# Antibody Fv designs against a Bradyrhizobium DUF6894 protein

The site on this DUF6894 domain-containing protein from Bradyrhizobium posed a mixed chemical problem. Acidic helix side chains lay among nonpolar ones, beside a glycine-rich strand, so a binder had to accommodate charge, greasy surface and exposed backbone together.

Target sequence: MRRYHFDLVDTNSVTDAGGALLADDDQARNVARDLAQEVRETRPQLVGRGYGISVRAANGAEVFRVEIDPKKENGR

Starting Fv: VH: EVQLQESGPSLVKPSQTLSLTCSVTGDSITSGYWSWIRKFPGNKLEYMGYIDYDGDTYYHPSLKSRISITRDTSKNQYYLQLNSVTTEDTATYYCARGSFDYWGQGTSVTVSS VL: DIVLTQSPATLSVTPGDSVSLSCRASQSVGEKLHWYQQKSHESPRLLIKYAYLDMSGIPSRFSGSGSGTDFTLSINSVETEDFGMYFCQQSSNKPLTFGGGTKLEIK

Predicted starting complex, target first:
């Protein structure tokens, strides 16, 4: 179990989006995808502006990022 | 800081229409989803519905025939209207932002003759 | 509608005890299960969302776990301020539904 921290980020700002104790990076990526989807649904004005969900390990280092802007592979 | 505040009557007679207002400060109701939830005596919570950023609504199926959720974007307010109330509609009514991270304080409504 | 069944209905504990509150869904909700605390005469307070994610300002003694149909809210070393009602809520399917609640009370 590892501590992860989640932030909503753009070029100029960081907003705390919570923390979780999770089994691995794959589970953390799933949480980040859920957060990204919530932002797209509840704050559509942020879509298209380069926002992402930054996932940080316990040491503070970003391990990966999930963009909130949807890719065009599959609109469904 | 986002704040929601319910207002309206605390007593409504059976068969009348319950009308409540949610006043929102610190965020725009044209952003995201805005919900009504009620809590019955006995601690049962019921999600009633929402109005979204485009003004589209969703209503719980059991309420669909008698509920209306509307808004006034110039006042940053949204509204609950529940028609043909009975004593079973006695509850505390809350408004909440769609992620449910911010709730109003709740307003107690009694339906009684 | 997805029914959320919370157990136990009442949990009587002494401050310092560690407890687990259960929420079971009638069908899979994935990780779209959220936990709220409601103290007497207050509005619900979001504690955990997406089964695991603790909200800003929530004490670290609260944690969530589970996926699919079985979920747990854990409180390590209950404090006197923790007594009250706890509700789970799913956002996987409309209508959004809440569990019946667990009352955490002093023994």
């Amino acid at each position: 179990m590892r501590r992860y921290h989640f932030d909503l980020v753009d070029t100029n700002s960081v907003t705390d989006a919570g923390g979780a104790l999770l089994a691995d990076d794959d589970q953390a990526r799933n949480v980040a995808r859920d957060l990204a989807q919530e932002v797209r649904e509840t704050r559509p004005q942020l879509v298209g502006r380069g926002y992402g969900i930054s996932v940080r390990a316990a040491n503070g280092a970003e391990v990966f990022r999930v963009e909130i802007d949807p890719k065009k592979e599959n609109g469904r | 800081e986002v704040q929601l505040q319910e207002s309206g009557p605390s007593l409504v007679k059976p068969s009348q229409t319950l009308s409540l207002t949610c006043s929102v400060t610190g965020d725009s109701i044209t952003s995201g989803y805005w919900s009504w939830i009620r809590k019955f005596p006995g601690n049962k919570l019921e999600y009633m519905g929402y109005i979204d950023y485009d003004g589209d609504t969703y209503y719980h199926p059991s309420l669909k025939s008698r509920i209306s959720i509307t808004r006034d974007t110039s006042k940053n307010q949204y509204y609950l209207q529940l028609n043909s109330v009975t004593t079973e509609d006695t509850a505390t009514y809350y408004c909440a932002r769609g992620s449910f991270d911010y709730w109003g304080q709740g307003t107690s409504v009694t339906v009684s003759s | 509608d997805i029914v959320l069944t919370q157990s136990p209905a009442t949990l009587s504990v002494t401050p310092g005890d560690s407890v687990s509150l259960s929420c079971r869904a009638s069908q899979s909700v994935g990780e779209k299960l959220h936990w709220y605390q409601q103290k007497s005469h207050e509005s619900p307070r979001l504690l955990i969302k997406y089964a695991y994610l603790d909200m800003s300002g929530i004490p670290s003694r609260f944690s969530g776990s589970g996926s699919g149909t079985d979920f747990t809210l854990s409180i390590n070393s209950v404090e006197t301020e923790d007594f009250g009602m706890y509700f789970c809520q799913q956002s996987s399917n409309k209508p959004l539904t809440f569990g019946g609640g667990t009352k955490l009370e002093i023994k």

All structures and binding effects here were computed predictions, and none was measured. Numbering runs sequentially along each chain rather than by an antibody scheme. Binder residues are marked heavy or light, and unmarked ones are the target's. Each design was made from the best so far, called the parent.

## Heavy glycine 32 to leucine

Heavy Gly32, in CDR-H1, made a backbone-to-backbone hydrogen bond with Thr42. The change to leucine was likely a setback, and was dropped. No reliable pose emerged, perhaps because this close approach left little room for a side chain.

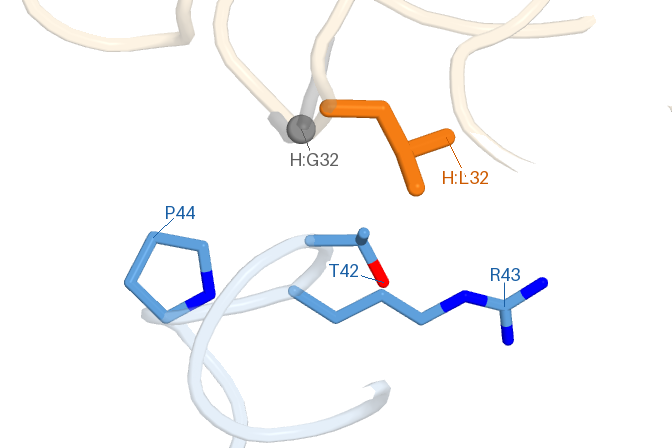
Heavy glycine 32 to leucine near Thr42, Arg43 and Pro44, with the old residue gray, the new one orange and the target blue. Each close-up shows one of several predicted models, with close polar atoms joined by dashes; some don't hold up in repeat predictions, and the text doesn't count them.

## Heavy serine 31 to lysine, tyrosine 33 to phenylalanine and serine 99 to phenylalanine

Heavy Ser31 hydrogen-bonded to Gln45, heavy Tyr33 rested against Glu41 and Thr42, and heavy Ser99 grazed Glu38. Carrying these changes, the binder was predicted to bind less well than the parent, which stayed. Its placement was uncertain, and no single change could be blamed.

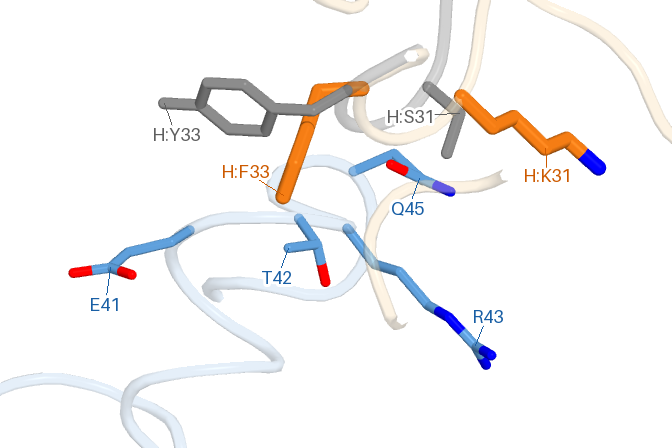
Heavy serine 31 to lysine and tyrosine 33 to phenylalanine, with Glu41, Thr42, Arg43 and Gln45.

## Light leucine 53 to threonine

Light Leu53, in CDR-L2, nestled against Phe6, Gly18, Gly19 and Leu35. The threonine variant's modelled hold was looser than the parent's, with no dependable pose, and it was discarded. The shorter, more polar threonine probably covered this nonpolar patch poorly.

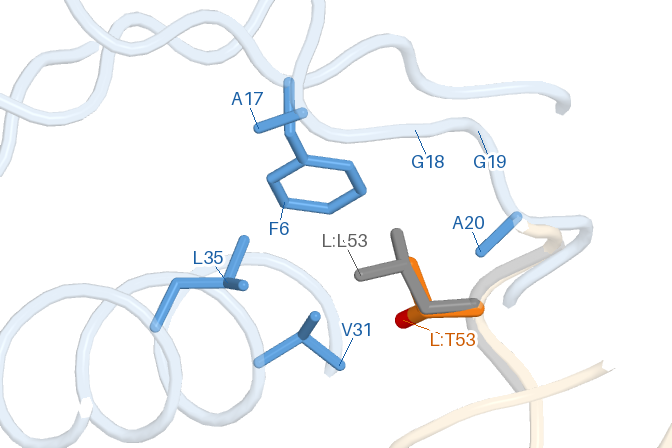
Light leucine 53 to threonine, laid onto the parent's pose near Phe6, Gly19 and Leu35.

## Light tyrosine 52 to glutamate

Light Tyr52 lay against Leu22 and Gln27, hydrogen-bonding to the latter. With glutamate, the binder was expected to grip worse, so tyrosine stayed. The pose was unresolved, plausibly because a charge had replaced the ring covering Leu22.

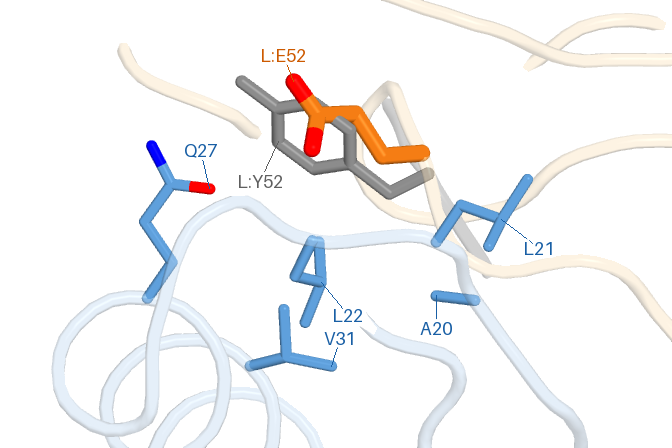
Light tyrosine 52 to glutamate beside Leu22 and Gln27.

## Heavy tyrosine 33 to glutamate; light tyrosine 50 to histidine and leucine 53 to proline

Heavy Tyr33 touched Glu41 and Thr42, and light Leu53 covered the Phe6 patch. Light Tyr50 leaned on Asp34, Leu35 and Glu38, hydrogen-bonding to Glu38. Together the changes conferred diminished predicted binding and were rejected. No trustworthy pose remained, though an acid near Glu41 and a proline constraining CDR-L2 were both suspects.

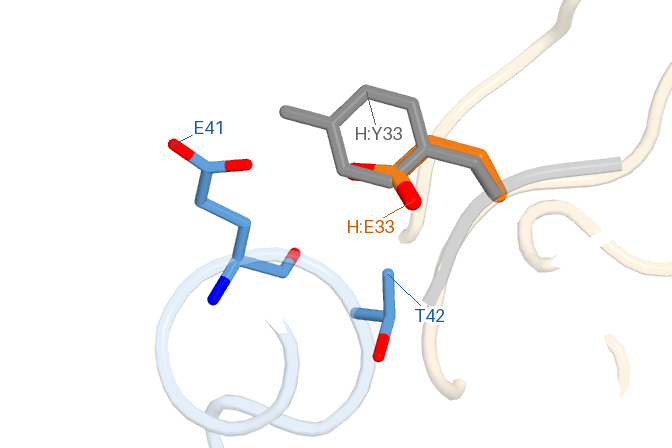
Heavy tyrosine 33 to glutamate, laid onto the parent's pose beside Glu41 and Thr42.

## Light lysine 49 to valine, tyrosine 52 to leucine and aspartate 54 to glutamine

Light Lys49, a framework residue, formed a salt bridge with Glu38, and light Tyr52 met Leu22 and Gln27. Light Asp54 paired with Arg3 and both touched and hydrogen-bonded to the Gly19 backbone. With these swapped, the Fv ended up a weaker predicted binder and was abandoned. It could not be placed reliably, possibly because so many polar partners went at once.

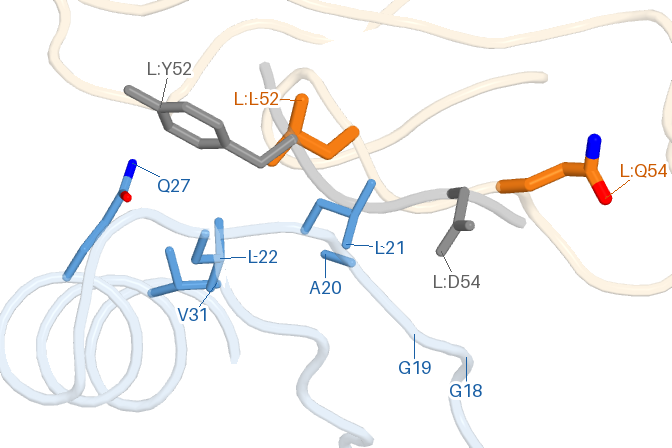
Light tyrosine 52 to leucine and aspartate 54 to glutamine, with Gly19, Leu22 and Gln27.

## Heavy serine 31 to threonine and glycine 32 to leucine; light leucine 53 to lysine

The heavy residues bonded to Gln45 and Thr42 respectively, while light Leu53 contacted Phe6 and Leu35. This combination was likely a step backward, and was not kept. Its pose was indeterminate. Heavy Leu32 had already fared worse alone, and lysine presumably added an unwelcome charge at the nonpolar patch.

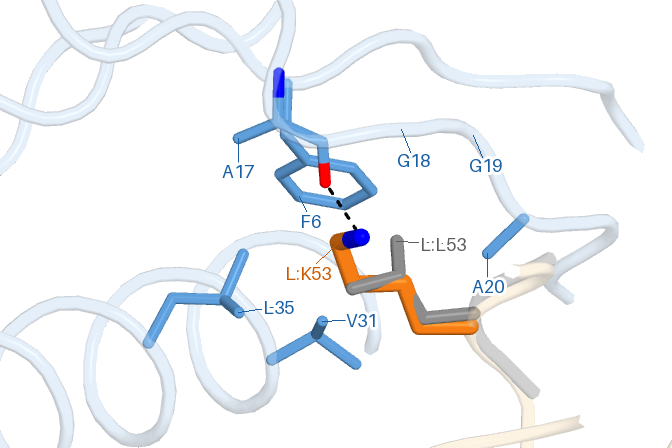
Light leucine 53 to lysine near Phe6, Gly19 and Leu35.

## Heavy tyrosine 33 to phenylalanine; light tyrosine 50 to leucine and leucine 53 to phenylalanine

Heavy Tyr33 sat against Glu41 and Thr42, light Tyr50 bonded to Glu38, and light Leu53 reached Phe6. Carrying the three replacements, the binder was impaired in computed binding, so the parent stood. No clear pose formed. Light Leu50 lacked a hydroxyl for Glu38, and light Phe53 may have been too bulky.

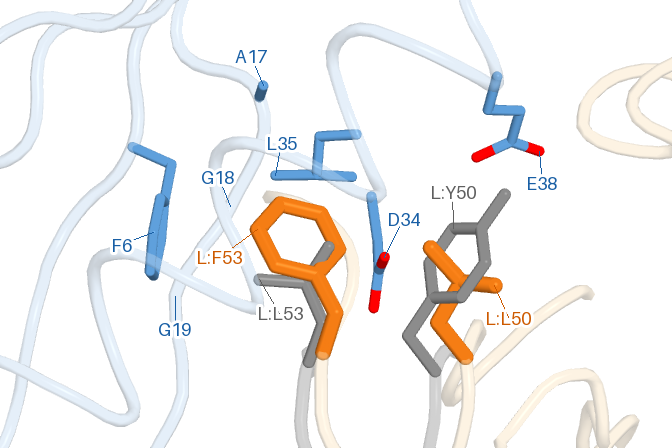
Light leucine 53 to phenylalanine and tyrosine 50 to leucine, with Phe6, Asp34, Leu35 and Glu38.

## Heavy tyrosine 33 to phenylalanine and tyrosine 53 to arginine; light tyrosine 52 to phenylalanine

Heavy Tyr33 contacted Glu41 and Thr42, heavy Tyr53 in CDR-H2 rested on Pro44, and light Tyr52 bonded to Gln27. The variant's predicted hold was looser, and it was set aside. With its placement unsettled, losing either the ring on Pro44 or the hydroxyl at Gln27 was a possible cause.

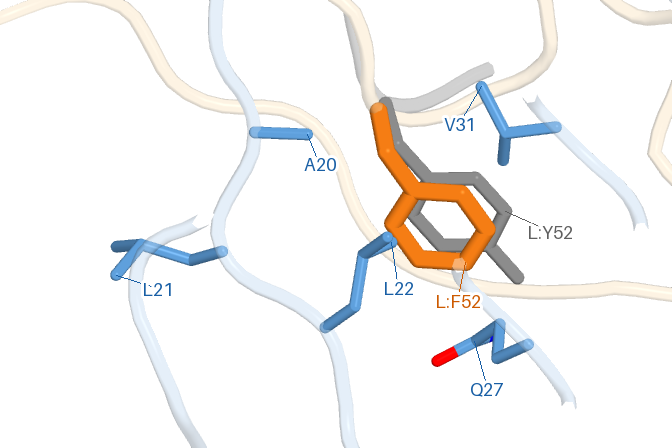
Light tyrosine 52 to phenylalanine beside Leu22 and Gln27.

## Heavy tyrosine 33 to glutamine; light lysine 49 to phenylalanine and aspartate 54 to tyrosine

Heavy Tyr33 lay on Glu41 and Thr42, while light Lys49 and light Asp54 formed salt bridges with Glu38 and Arg3. With these changes, the binder gripped worse in the prediction and was dropped. No credible pose appeared, and leaving Glu38 without its lysine may have contributed.

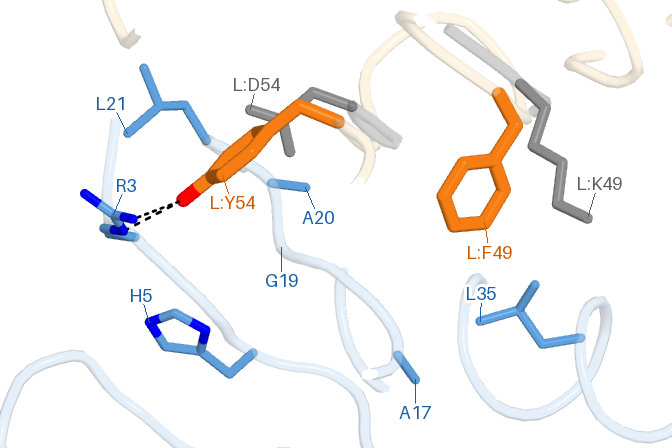
Light aspartate 54 to tyrosine and lysine 49 to phenylalanine, with Arg3, Gly19 and Leu35.

## Heavy glycine 32 to serine and arginine 97 to glutamate; light leucine 53 to tyrosine

Heavy Gly32 bonded to Thr42, heavy Arg97 sat near the like-charged Arg43, and light Leu53 covered Phe6. The set conferred reduced modelled binding and was not adopted. The pose was unreliable, and added bulk at the other two positions may have masked any benefit of the charge reversal.

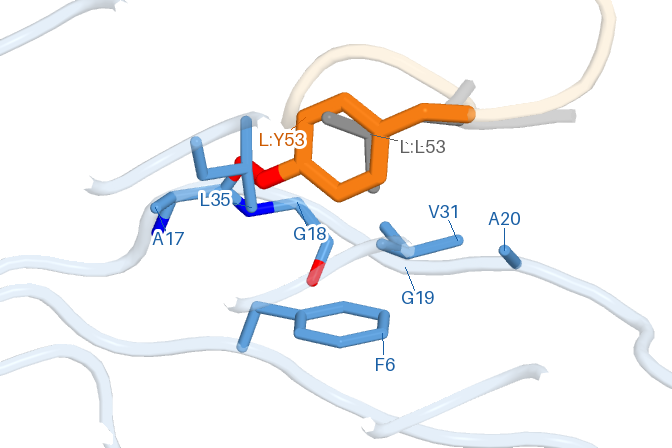
Light leucine 53 to tyrosine near Phe6, Gly19 and Leu35.

## Heavy glycine 98 to methionine; light glycine 30 to serine and aspartate 54 to leucine

Neither glycine had a steady target contact, whereas light Asp54 engaged Arg3 and Gly19. With these swapped in, the Fv ended up a stronger predicted binder and became the parent.

Light Leu54 kept only the backbone-to-backbone bond with Gly19, so the Arg3 salt bridge appeared dispensable. Heavy Met98 brushed Thr42, light Ser30 made no lasting contact, and light Ser56 now nestled against Asp16. These contacts did not clearly explain the gain or single out one change.

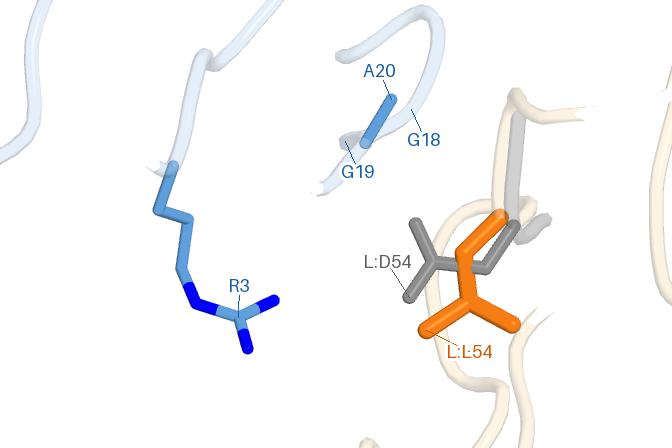
Light aspartate 54 to leucine beside Arg3 and Gly19.

## Light tyrosine 50 to aspartate, tyrosine 52 to histidine and leucine 53 to phenylalanine

Light Tyr50 met Asp34, Leu35 and Glu38, and light Tyr52 met Leu22 and Gln27. Light Leu53's patch now included Val31. Replacing all three was likely a large setback, and the parent remained. No convincing pose survived. Light Asp50 would probably have repelled Asp34 and Glu38, though its effect was not isolated.

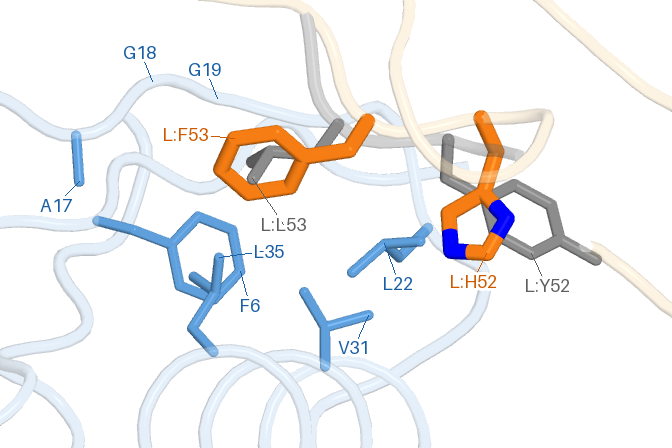
Light leucine 53 to phenylalanine and tyrosine 52 to histidine, with Phe6, Leu22, Val31 and Leu35.

## Heavy tyrosine 33 to valine

In this parent, heavy Tyr33 rested on Thr42. Carrying valine, the binder was greatly improved in predicted binding and became the new parent.

Heavy Val33 still touched Thr42, while heavy Ser31 lost a hydrogen bond to Gln45, so the contacts alone did not explain the gain. A compact nonpolar side chain may simply have fitted better. Phenylalanine, glutamate and glutamine, all larger, had appeared here only alongside other changes.

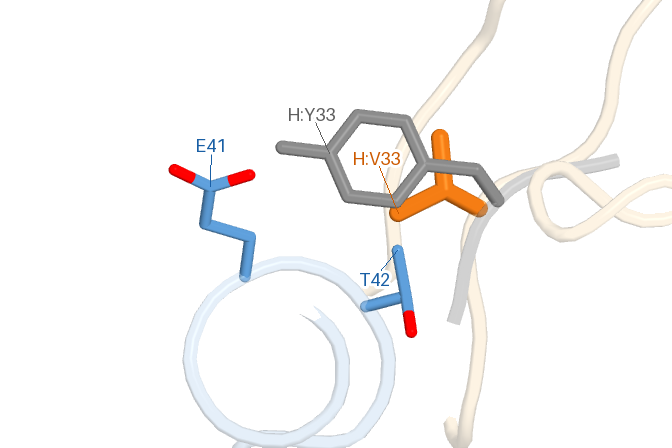
Heavy tyrosine 33 to valine beside Glu41 and Thr42.

## Heavy serine 31 to aspartate and serine 99 to proline; light valine 29 to isoleucine

Heavy Ser31 touched Gln45 and had backbone hydrogen bonds with Arg43 and Gln45. Heavy Ser99 lay against Glu38, and light Val29 had no steady contact. The variant's computed hold was firmer than the parent's, and all three changes were kept.

Heavy Asp31 retained only the packing against Gln45, heavy Pro99 stayed on Glu38, and light Ile29 made no regular contact. Light Lys32 gained a salt bridge with Asp34, while heavy Met98 left Thr42. The new bridge or a proline-stiffened CDR-H3 may have helped, but no change was tested alone.

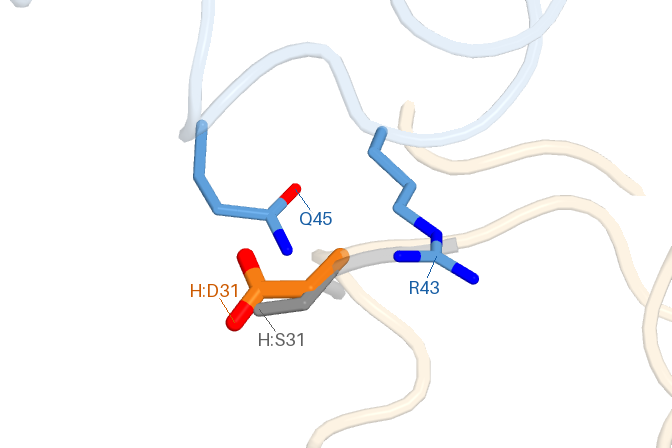
Heavy serine 31 to aspartate beside Arg43 and Gln45.

## The resulting Fv

The last design was the best overall, with a confidently modelled interface and far better predicted binding than the start. It carried heavy Asp31, Val33, Met98 and Pro99, and light Ile29, Ser30 and Leu54.

Final sequence: VH: EVQLQESGPSLVKPSQTLSLTCSVTGDSITDGVWSWIRKFPGNKLEYMGYIDYDGDTYYHPSLKSRISITRDTSKNQYYLQLNSVTTEDTATYYCARMPFDYWGQGTSVTVSS VL: DIVLTQSPATLSVTPGDSVSLSCRASQSISEKLHWYQQKSHESPRLLIKYAYLLMSGIPSRFSGSGSGTDFTLSINSVETEDFGMYFCQQSSNKPLTFGGGTKLEIK

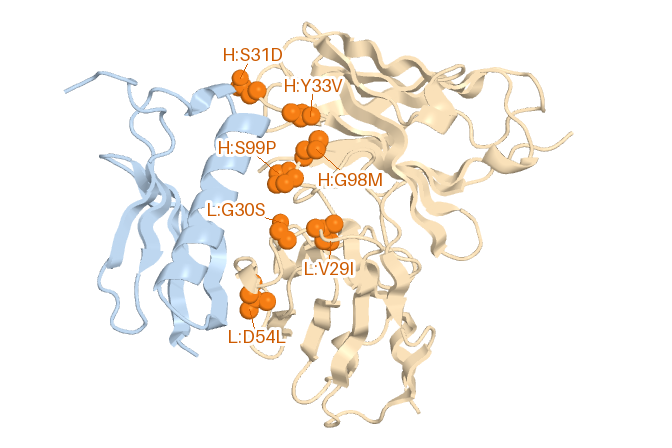
The final complex, with the target pale blue, the binder pale orange and side chains differing from the start as orange spheres.

## What the target wanted from a binder

The predictions favored an interface centred on CDR-L2. Light 53 suited leucine, a medium-sized nonpolar side chain for the patch around Phe6, Val31 and Leu35. Light 52 suited tyrosine, with a ring for Leu22 and a hydroxyl for Gln27. Light 54 bonded to Gly19 through its backbone and needed no acid, while light Ser56 bonded to Asp16.

Along the helix, the favored designs met Glu38 with light Tyr50 and Lys49, and the best added light Lys32 against Asp34, although none of these was tested singly. In the heavy chain, the predictions favored glycine at 32 and compact valine at 33 beside Thr42, with heavy Tyr53 retained on Pro44.

The clearest things to avoid were bulk at heavy 32, an acid at light 52 and a small polar residue at light 53. Combined changes also cautioned against aromatics or charge at light 53, and against facing the acidic helix with another acid.